# Mutational Analysis of a Minibinder Against an Enterobacteriaceae Cytoplasmic Protein

The target was a cytoplasmic protein from Enterobacteriaceae.

Target sequence: MTMVIGQEDQKCCPACNSDATWQNRDTAWLIRCPMCETFLIRNSTIEILRSDVVYRTLAGDLLKQEGGCDYMLTRGRLANFAKTQLPKSKFQEYFPGDNYE

Starting binder sequence: MSAFEIEVFERNIRKLKSPRDRRRFQRMANRFTRAKNNGEADAMLDAFDKAMDAVWKLIKAQQ

Modelled complex:
Amino acid sequence: MTMVIGQEDQKCCPACNSDATWQNRDTAWLIRCPMCETFLIRNSTIEILRSDVVYRTLAGDLLKQEGGCDYMLTRGRLANFAKTQLPKSKFQEYFPGDNYE
Amino acid sequence: MSAFEIEVFERNIRKLKSPRDRRRFQRMANRFTRAKNNGEADAMLDAFDKAMDAVWKLIKAQQ
């Protein structure tokens, strides 16, 4: 059995909305964005980003610092970064199941 | 998780300086590969993402 993964789609980056390329990698997308570099992301995390600009801003800032080849943007990494970016009350609003510290 | 994602995980493992950590996470990578080959990849997705995060945290700590 052989499976060729991914055709390239031209779609806006889920973090910064710049023109980007998306490659389907079965359970994740490989995103190439001029602002956020290359990263992997799952549909469930994309849904989080689409739900509120605060998540997108966090994601864009995080990817500028840590993104690149072989990086996966996960909800966990987003939450960890948010602890350093948001006051406690905002963190609890956007990550209600997570421990601020 | 796909074979591509497991390959990414293994490339990250190779960045770890500790041979003990590389062996530990390589065993996890082998379990993920078996799960994918057995059609159980979706059941392991959360564990895979946590493993990816754990390796990344160690990579950052080495800097």

Nothing was tested experimentally, so all structures and binding effects are computational predictions.

## Candidate 1

The binder first received p.Met1Leu/p.Phe4Thr. Its Met1 had grazed target Thr27 and Arg42, and its Phe4 had rested against target Arg25 and Leu40. When both mutations entered the starting design, predicted binding weakened. The new residues kept the same partners, but binder Glu5 lost hydrogen bonds to target Thr27 and the Ala28 backbone. Threonine may have been too small to steady this end of helix 1. The starting sequence remained the working design.

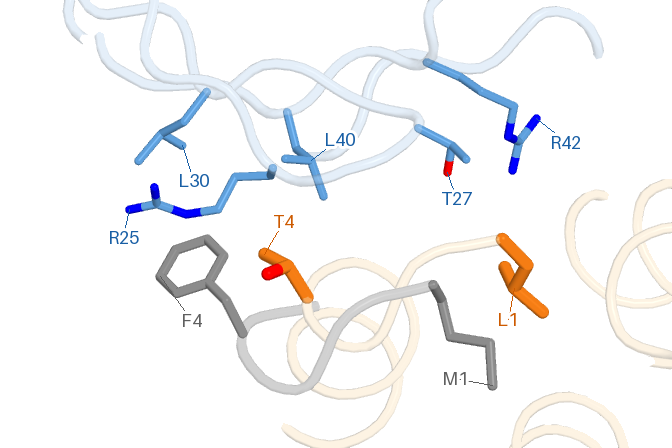
Binder mutations p.Met1Leu/p.Phe4Thr near target Arg25, Thr27, Leu40 and Arg42, with old side chains gray, new ones orange and target residues blue. Throughout, dashed lines are the polar contacts of just the one model drawn; the discussion ignores those that don't recur across predictions.

## Candidate 2

In p.Met1Phe/p.Lys17Leu, the methionine had only brushed the target and the lysine had no persistent contact. Under this variant, the modelled interaction was strongly disfavoured. No reliable complex emerged, which the sparse original contacts did not explain.

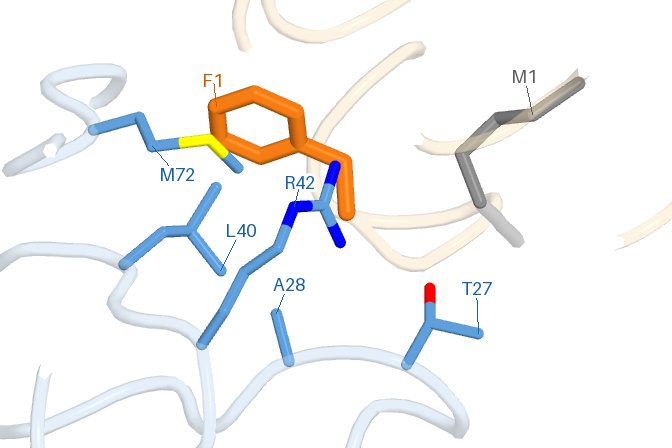
Mutation p.Met1Phe overlaid on the earlier pose, near target Thr27 and Arg42.

## Candidate 3

Mutations p.Phe4Ile/p.Glu5Lys altered neighbours in helix 1. Beside the ring's packing, binder Glu5 had hydrogen-bonded to target Thr27 and Ala28, touched Met72 and formed a salt bridge with Arg42. Here the pair sharply lowered predicted binding. The binder could not be placed with confidence, plausibly because lysine brought a positive charge toward target Arg42.

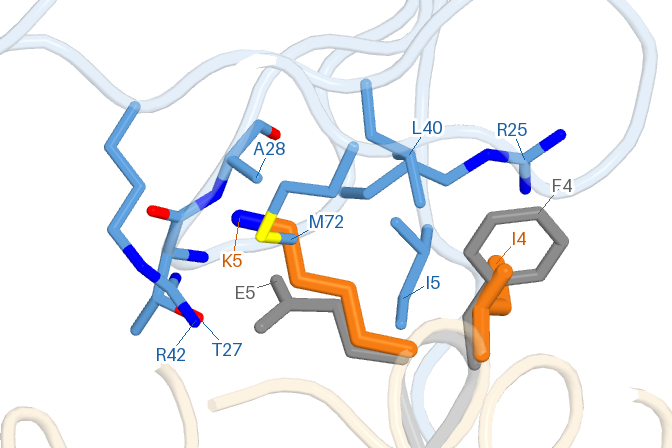
Mutations p.Phe4Ile/p.Glu5Lys on the earlier pose, beside target Arg25, Thr27, Leu40 and Arg42.

## Candidate 4

Mutations p.Val8Ile/p.Leu45Ala/p.Asp49Glu spanned helices 1 and 3. The valine had lain against target Leu40 and Asp70, while the leucine and aspartate had flanked target Arg42, the aspartate through a salt bridge. On evaluation, this was a tighter predicted binder than the working design.

Binder Ile8 touched target Asp70, and the backbone of binder Ala45 hydrogen-bonded to target Arg42. Binder Glu49 preserved the salt bridge and reached target Thr74. A smaller residue at 45 may have let the arginine approach the backbone while the longer acid held it, although no mutation was isolated. All three were carried forward.

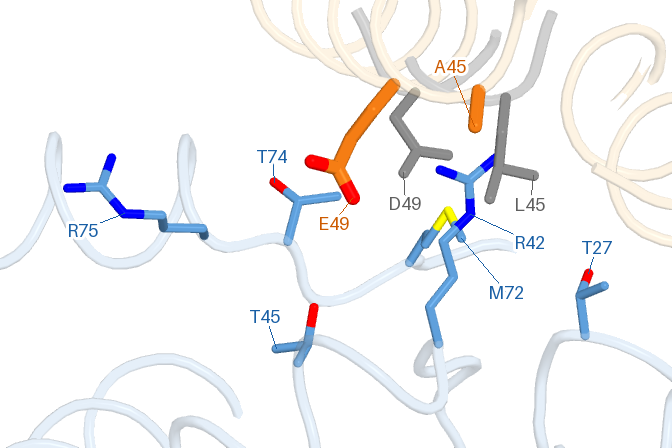
Mutations p.Leu45Ala/p.Asp49Glu beside target Arg42 and Thr74.

## Candidate 5

Mutations p.Arg11Gln/p.Lys60Arg replaced residues that had formed salt bridges with target Asp70 and Glu66, respectively. The mutant showed greatly diminished binding in the model. Its position was unresolved. Because arginine conserved the charge at 60, neutralising position 11 seemed the likelier cause.

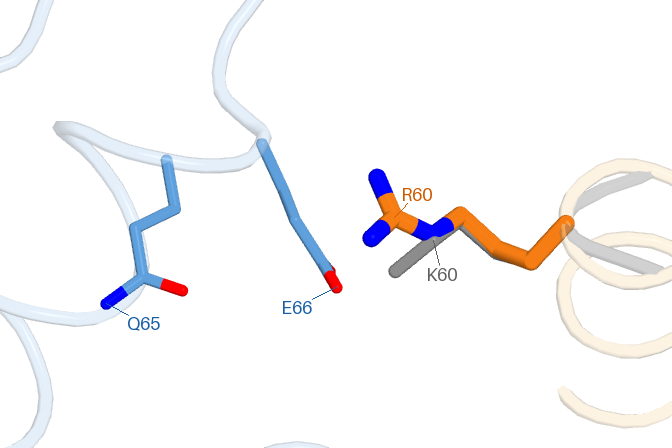
Mutation p.Lys60Arg on the earlier pose, near target Gln65 and Glu66.

## Candidate 6

In p.Ile8Val/p.Ala45Met, the isoleucine had contacted target Asp70 and the alanine's backbone had bonded to target Arg42. When these mutations were introduced, expected binding weakened markedly. No dependable arrangement was found. Methionine may have crowded the arginine, but the starting design had accommodated both Val8 and a bulky Leu45, so size alone was an incomplete explanation.

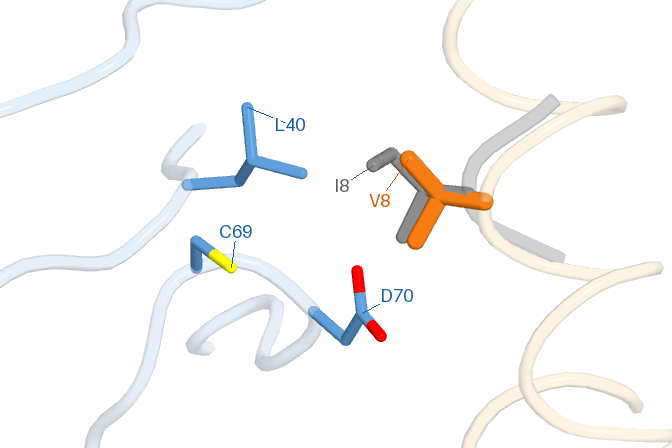
Mutation p.Ile8Val near target Leu40 and Asp70.

## Candidate 7

Mutations p.Glu5Asp/p.Trp56Phe shortened the acid that had engaged target Thr27 and Arg42, and replaced an indole that had hydrogen-bonded to target Glu66 and lain against Tyr71 and Arg77. With this variant, predicted association was heavily disfavoured. The complex was poorly defined. Aspartate may have fallen short of its partners, and phenylalanine lacks the indole's hydrogen-bond donor.

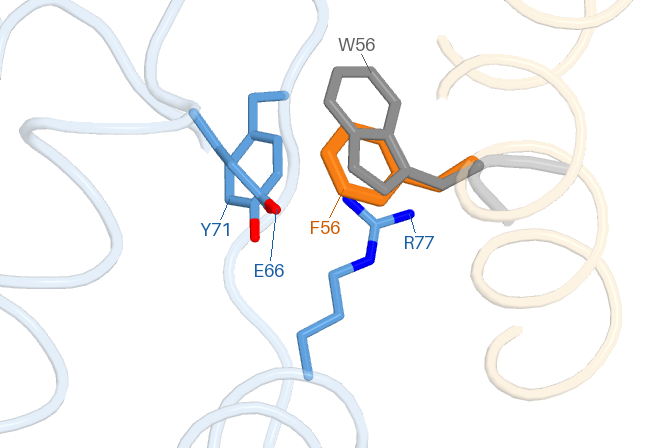
Mutation p.Trp56Phe on the earlier pose, among target Glu66, Tyr71 and Arg77.

## Candidate 8

Mutations p.Phe4Tyr/p.Asp53Tyr affected the ring against target Arg25 and Leu40, and an aspartate that had hydrogen-bonded to target Thr74 and paired with Arg77. Here computed binding fell steeply. No trustworthy pose remained. A bulky neutral residue at 53 could not supply the salt bridge, though the added hydroxyl at 4 may also have interfered.

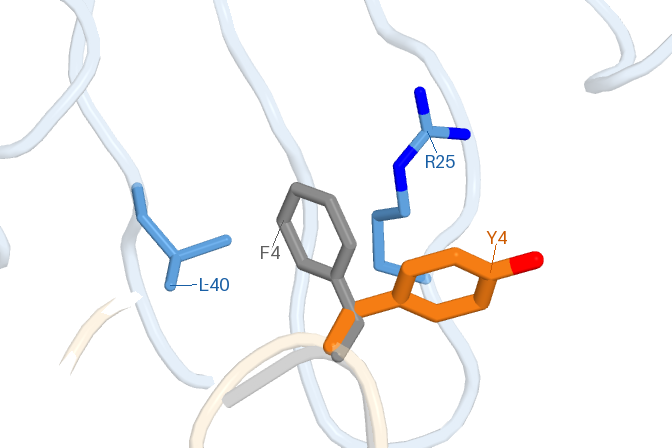
Mutation p.Phe4Tyr on the earlier pose, beside target Arg25 and Leu40.

## Candidate 9

Mutations p.Glu5Tyr/p.Glu49Tyr/p.Lys57Ser replaced both glutamates paired with target Arg42, plus a lysine without lasting contacts. The resulting protein was predicted to bind far more loosely than the working design. Its placement was uncertain, probably because the arginine had lost both counter-charges.

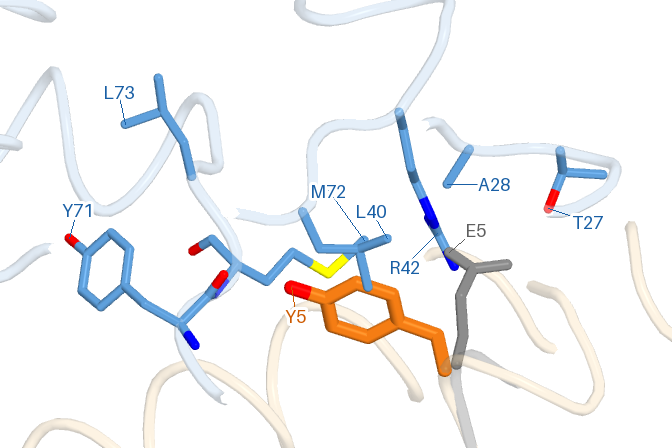
Mutation p.Glu5Tyr on the earlier pose, near target Thr27, Ala28 and Arg42.

## Candidate 10

In p.Ser2Lys/p.Phe4Leu, the serine had hydrogen-bonded to the target Arg25 backbone and touched Asp26, while the phenylalanine had covered target Arg25 and Leu40. This mutant's predicted binding was severely diminished. No convincing complex formed. Lysine probably could not reproduce serine's short-range bond, and leucine offered less packing surface than the ring.

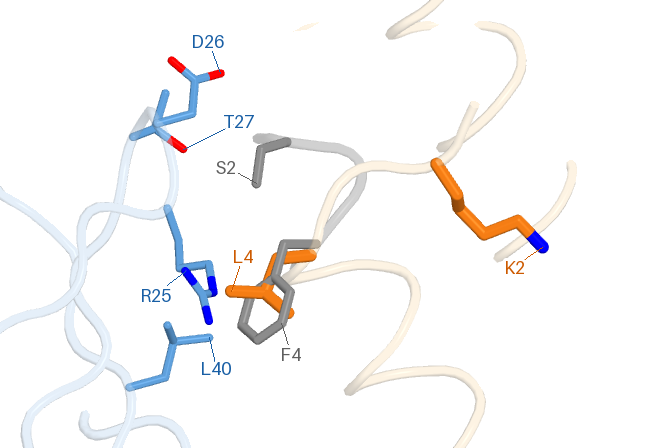
Mutations p.Ser2Lys/p.Phe4Leu on the earlier pose, beside target Arg25, Asp26 and Leu40.

## Candidate 11

Mutations p.Lys36Tyr/p.Met52Ser changed a helix 2 lysine with no regular partner and a helix 3 methionine that had touched target Met72 and bonded through its backbone to Arg77. When they were introduced, predicted binding improved.

Binder Ser52 kept the backbone bond and added a side-chain hydrogen bond to target Arg77, while binder Tyr36 only skimmed target Asp26. Binder Phe48 now contacted target Met72, and binder Asp53 settled against target Arg77. A small polar residue may have suited the arginine's surroundings, although the two effects were not separated. Both mutations joined the working design.

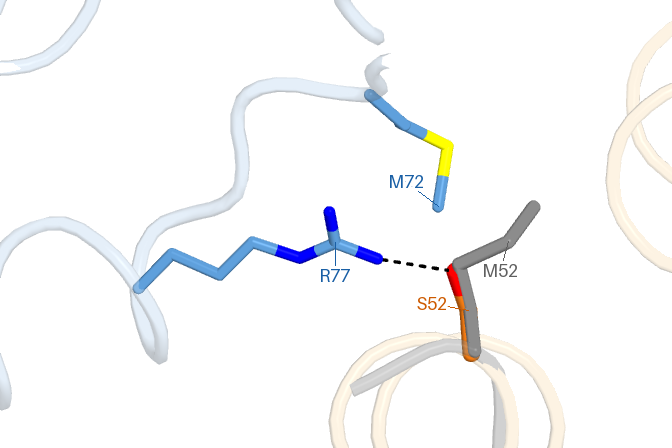
Mutation p.Met52Ser beside target Met72 and Arg77.

## Candidate 12

In p.Glu7Gln/p.Glu49Lys, binder Glu7 had no stable partner, whereas binder Glu49 had engaged target Arg42 and Thr74. Under this variant, modelled binding was strongly disfavoured. No binding mode was well supported, consistent with repulsion between the new lysine and target Arg42.

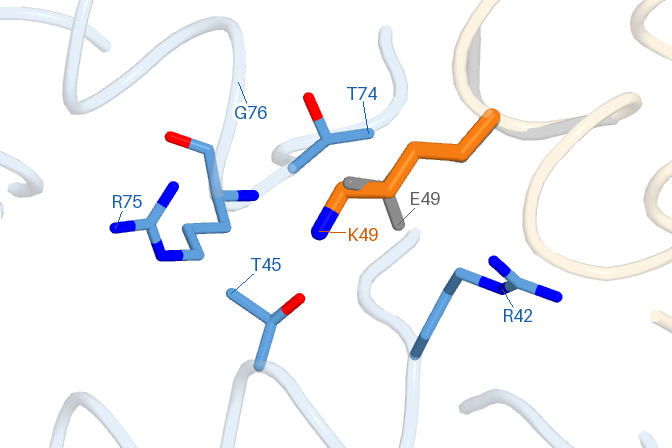
Mutation p.Glu49Lys on the earlier pose, near target Arg42 and Thr74.

## Candidate 13

Mutations p.Ala3Val/p.Phe48Leu replaced an alanine without sustained contacts and the ring against target Met72. Here predicted binding stayed about level. Binder Val3 remained unengaged, and binder Leu48 merely grazed target Arg42. Binder Arg11 gained packing against target Asp70, perhaps offsetting lost hydrogen bonds from binder Ser2 and Glu5 to target Thr27. The working design was unchanged.

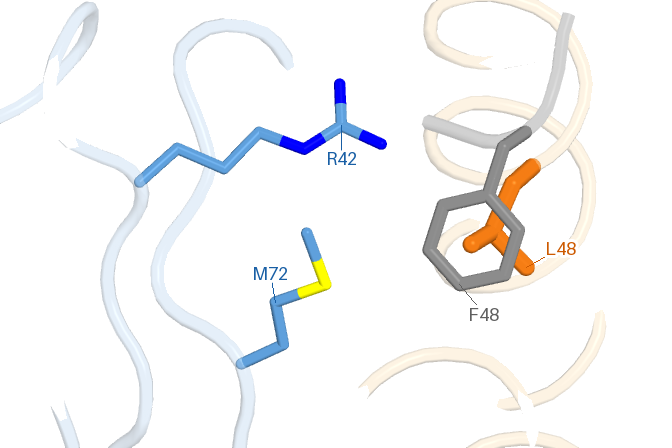
Mutation p.Phe48Leu near target Arg42 and Met72.

## Candidate 14

Mutations p.Ala45Leu/p.Glu49Ala changed two partners of target Arg42, one bonded through its backbone and the other through its charge. The evaluated protein was a much looser predicted binder than the working design. It could not be positioned reliably. Since leucine at 45 had been tolerated initially alongside an acid at 49, losing that acid was the more plausible cause.

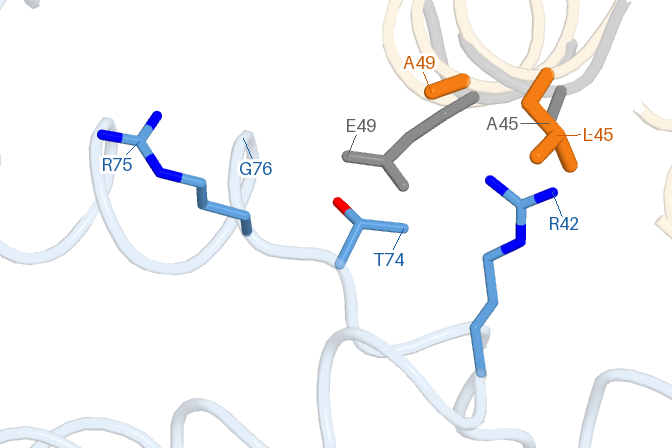
Mutations p.Ala45Leu/p.Glu49Ala on the earlier pose, near target Arg42 and Thr74.

## Candidate 15

In p.Ala47Glu/p.Phe48Leu, the alanine had made no consistent contact and the phenylalanine had rested on target Met72. The mutant displayed enhanced predicted binding.

Binder Glu47 had no steady partner, and binder Leu48 again only brushed target Arg42. Elsewhere, binder Phe4 gained packing against target Leu30, and binder Arg11 against target Asp70. Comparison with candidate 13, which shared Leu48, suggested a benefit from Glu47 or from keeping Ala3, but direct contacts explained neither. Both mutations were retained.

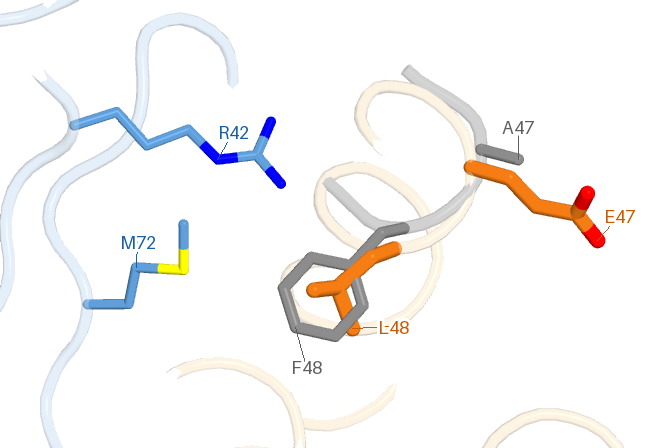
Mutations p.Ala47Glu/p.Phe48Leu near target Arg42 and Met72.

## Candidate 16

In p.Asn30Asp/p.Ser52Ile/p.Asp53Ser, the asparagine had no enduring contact, the serine's backbone had bonded to target Arg77, and the aspartate had engaged target Thr74 and Arg77. When all three were introduced, predicted binding weakened drastically. The pose became uncertain. As in candidate 8, losing the charge at 53 was a likely contributor.

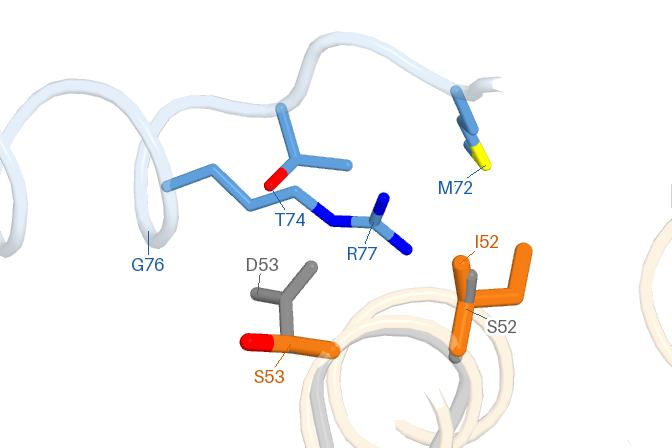
Mutations p.Ser52Ile/p.Asp53Ser on the earlier pose, beside target Thr74 and Arg77.

## The final design and the target's preferences

Candidate 15 was the best design, with a confidently modelled interface and far better predicted binding than the starting sequence. It carried p.Val8Ile/p.Lys36Tyr/p.Leu45Ala/p.Ala47Glu/p.Phe48Leu/p.Asp49Glu/p.Met52Ser.

Final binder sequence: MSAFEIEIFERNIRKLKSPRDRRRFQRMANRFTRAYNNGEADAMADELEKASDAVWKLIKAQQ

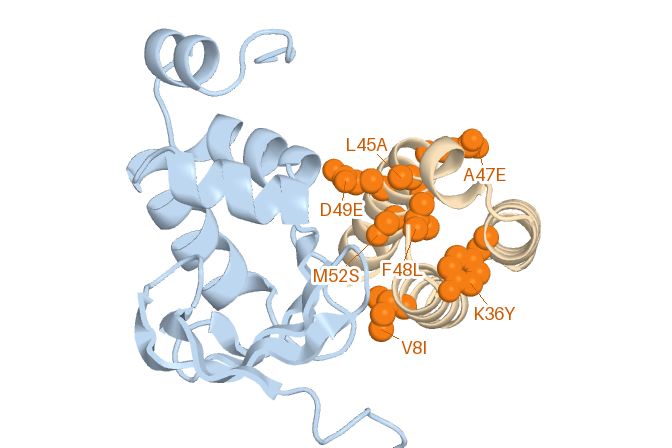
The final complex, with the target pale blue, the binder pale orange and side chains differing from the start as orange spheres.

The predictions favoured complementary charges along helices 1 and 3. Binder Glu5 and Glu49 paired with target Arg42, and binder Asp53 with target Arg77. In the opposite polarity, binder Arg11 and Lys15 met target Asp70, and binder Lys60 met target Glu66.

Packing came from binder Phe4 against target Arg25, Leu30 and Leu40, from binder Ile8 against target Leu40 and Asp70, and from binder Trp56 against target Tyr71 and Arg77, with a hydrogen bond to Glu66. Small residues appeared to suit binder positions 2, 45 and 52, where the design hydrogen-bonded to target Arg25, Arg42 and Arg77, respectively.

Because mutations were always combined, individual preferences remained inferences. With that caveat, the predictions argued against removing or reversing the acidic charges at binder positions 5, 49 and 53, neutralising Arg11, replacing Phe4 or Trp56, and enlarging the small residues at 2, 45 and 52.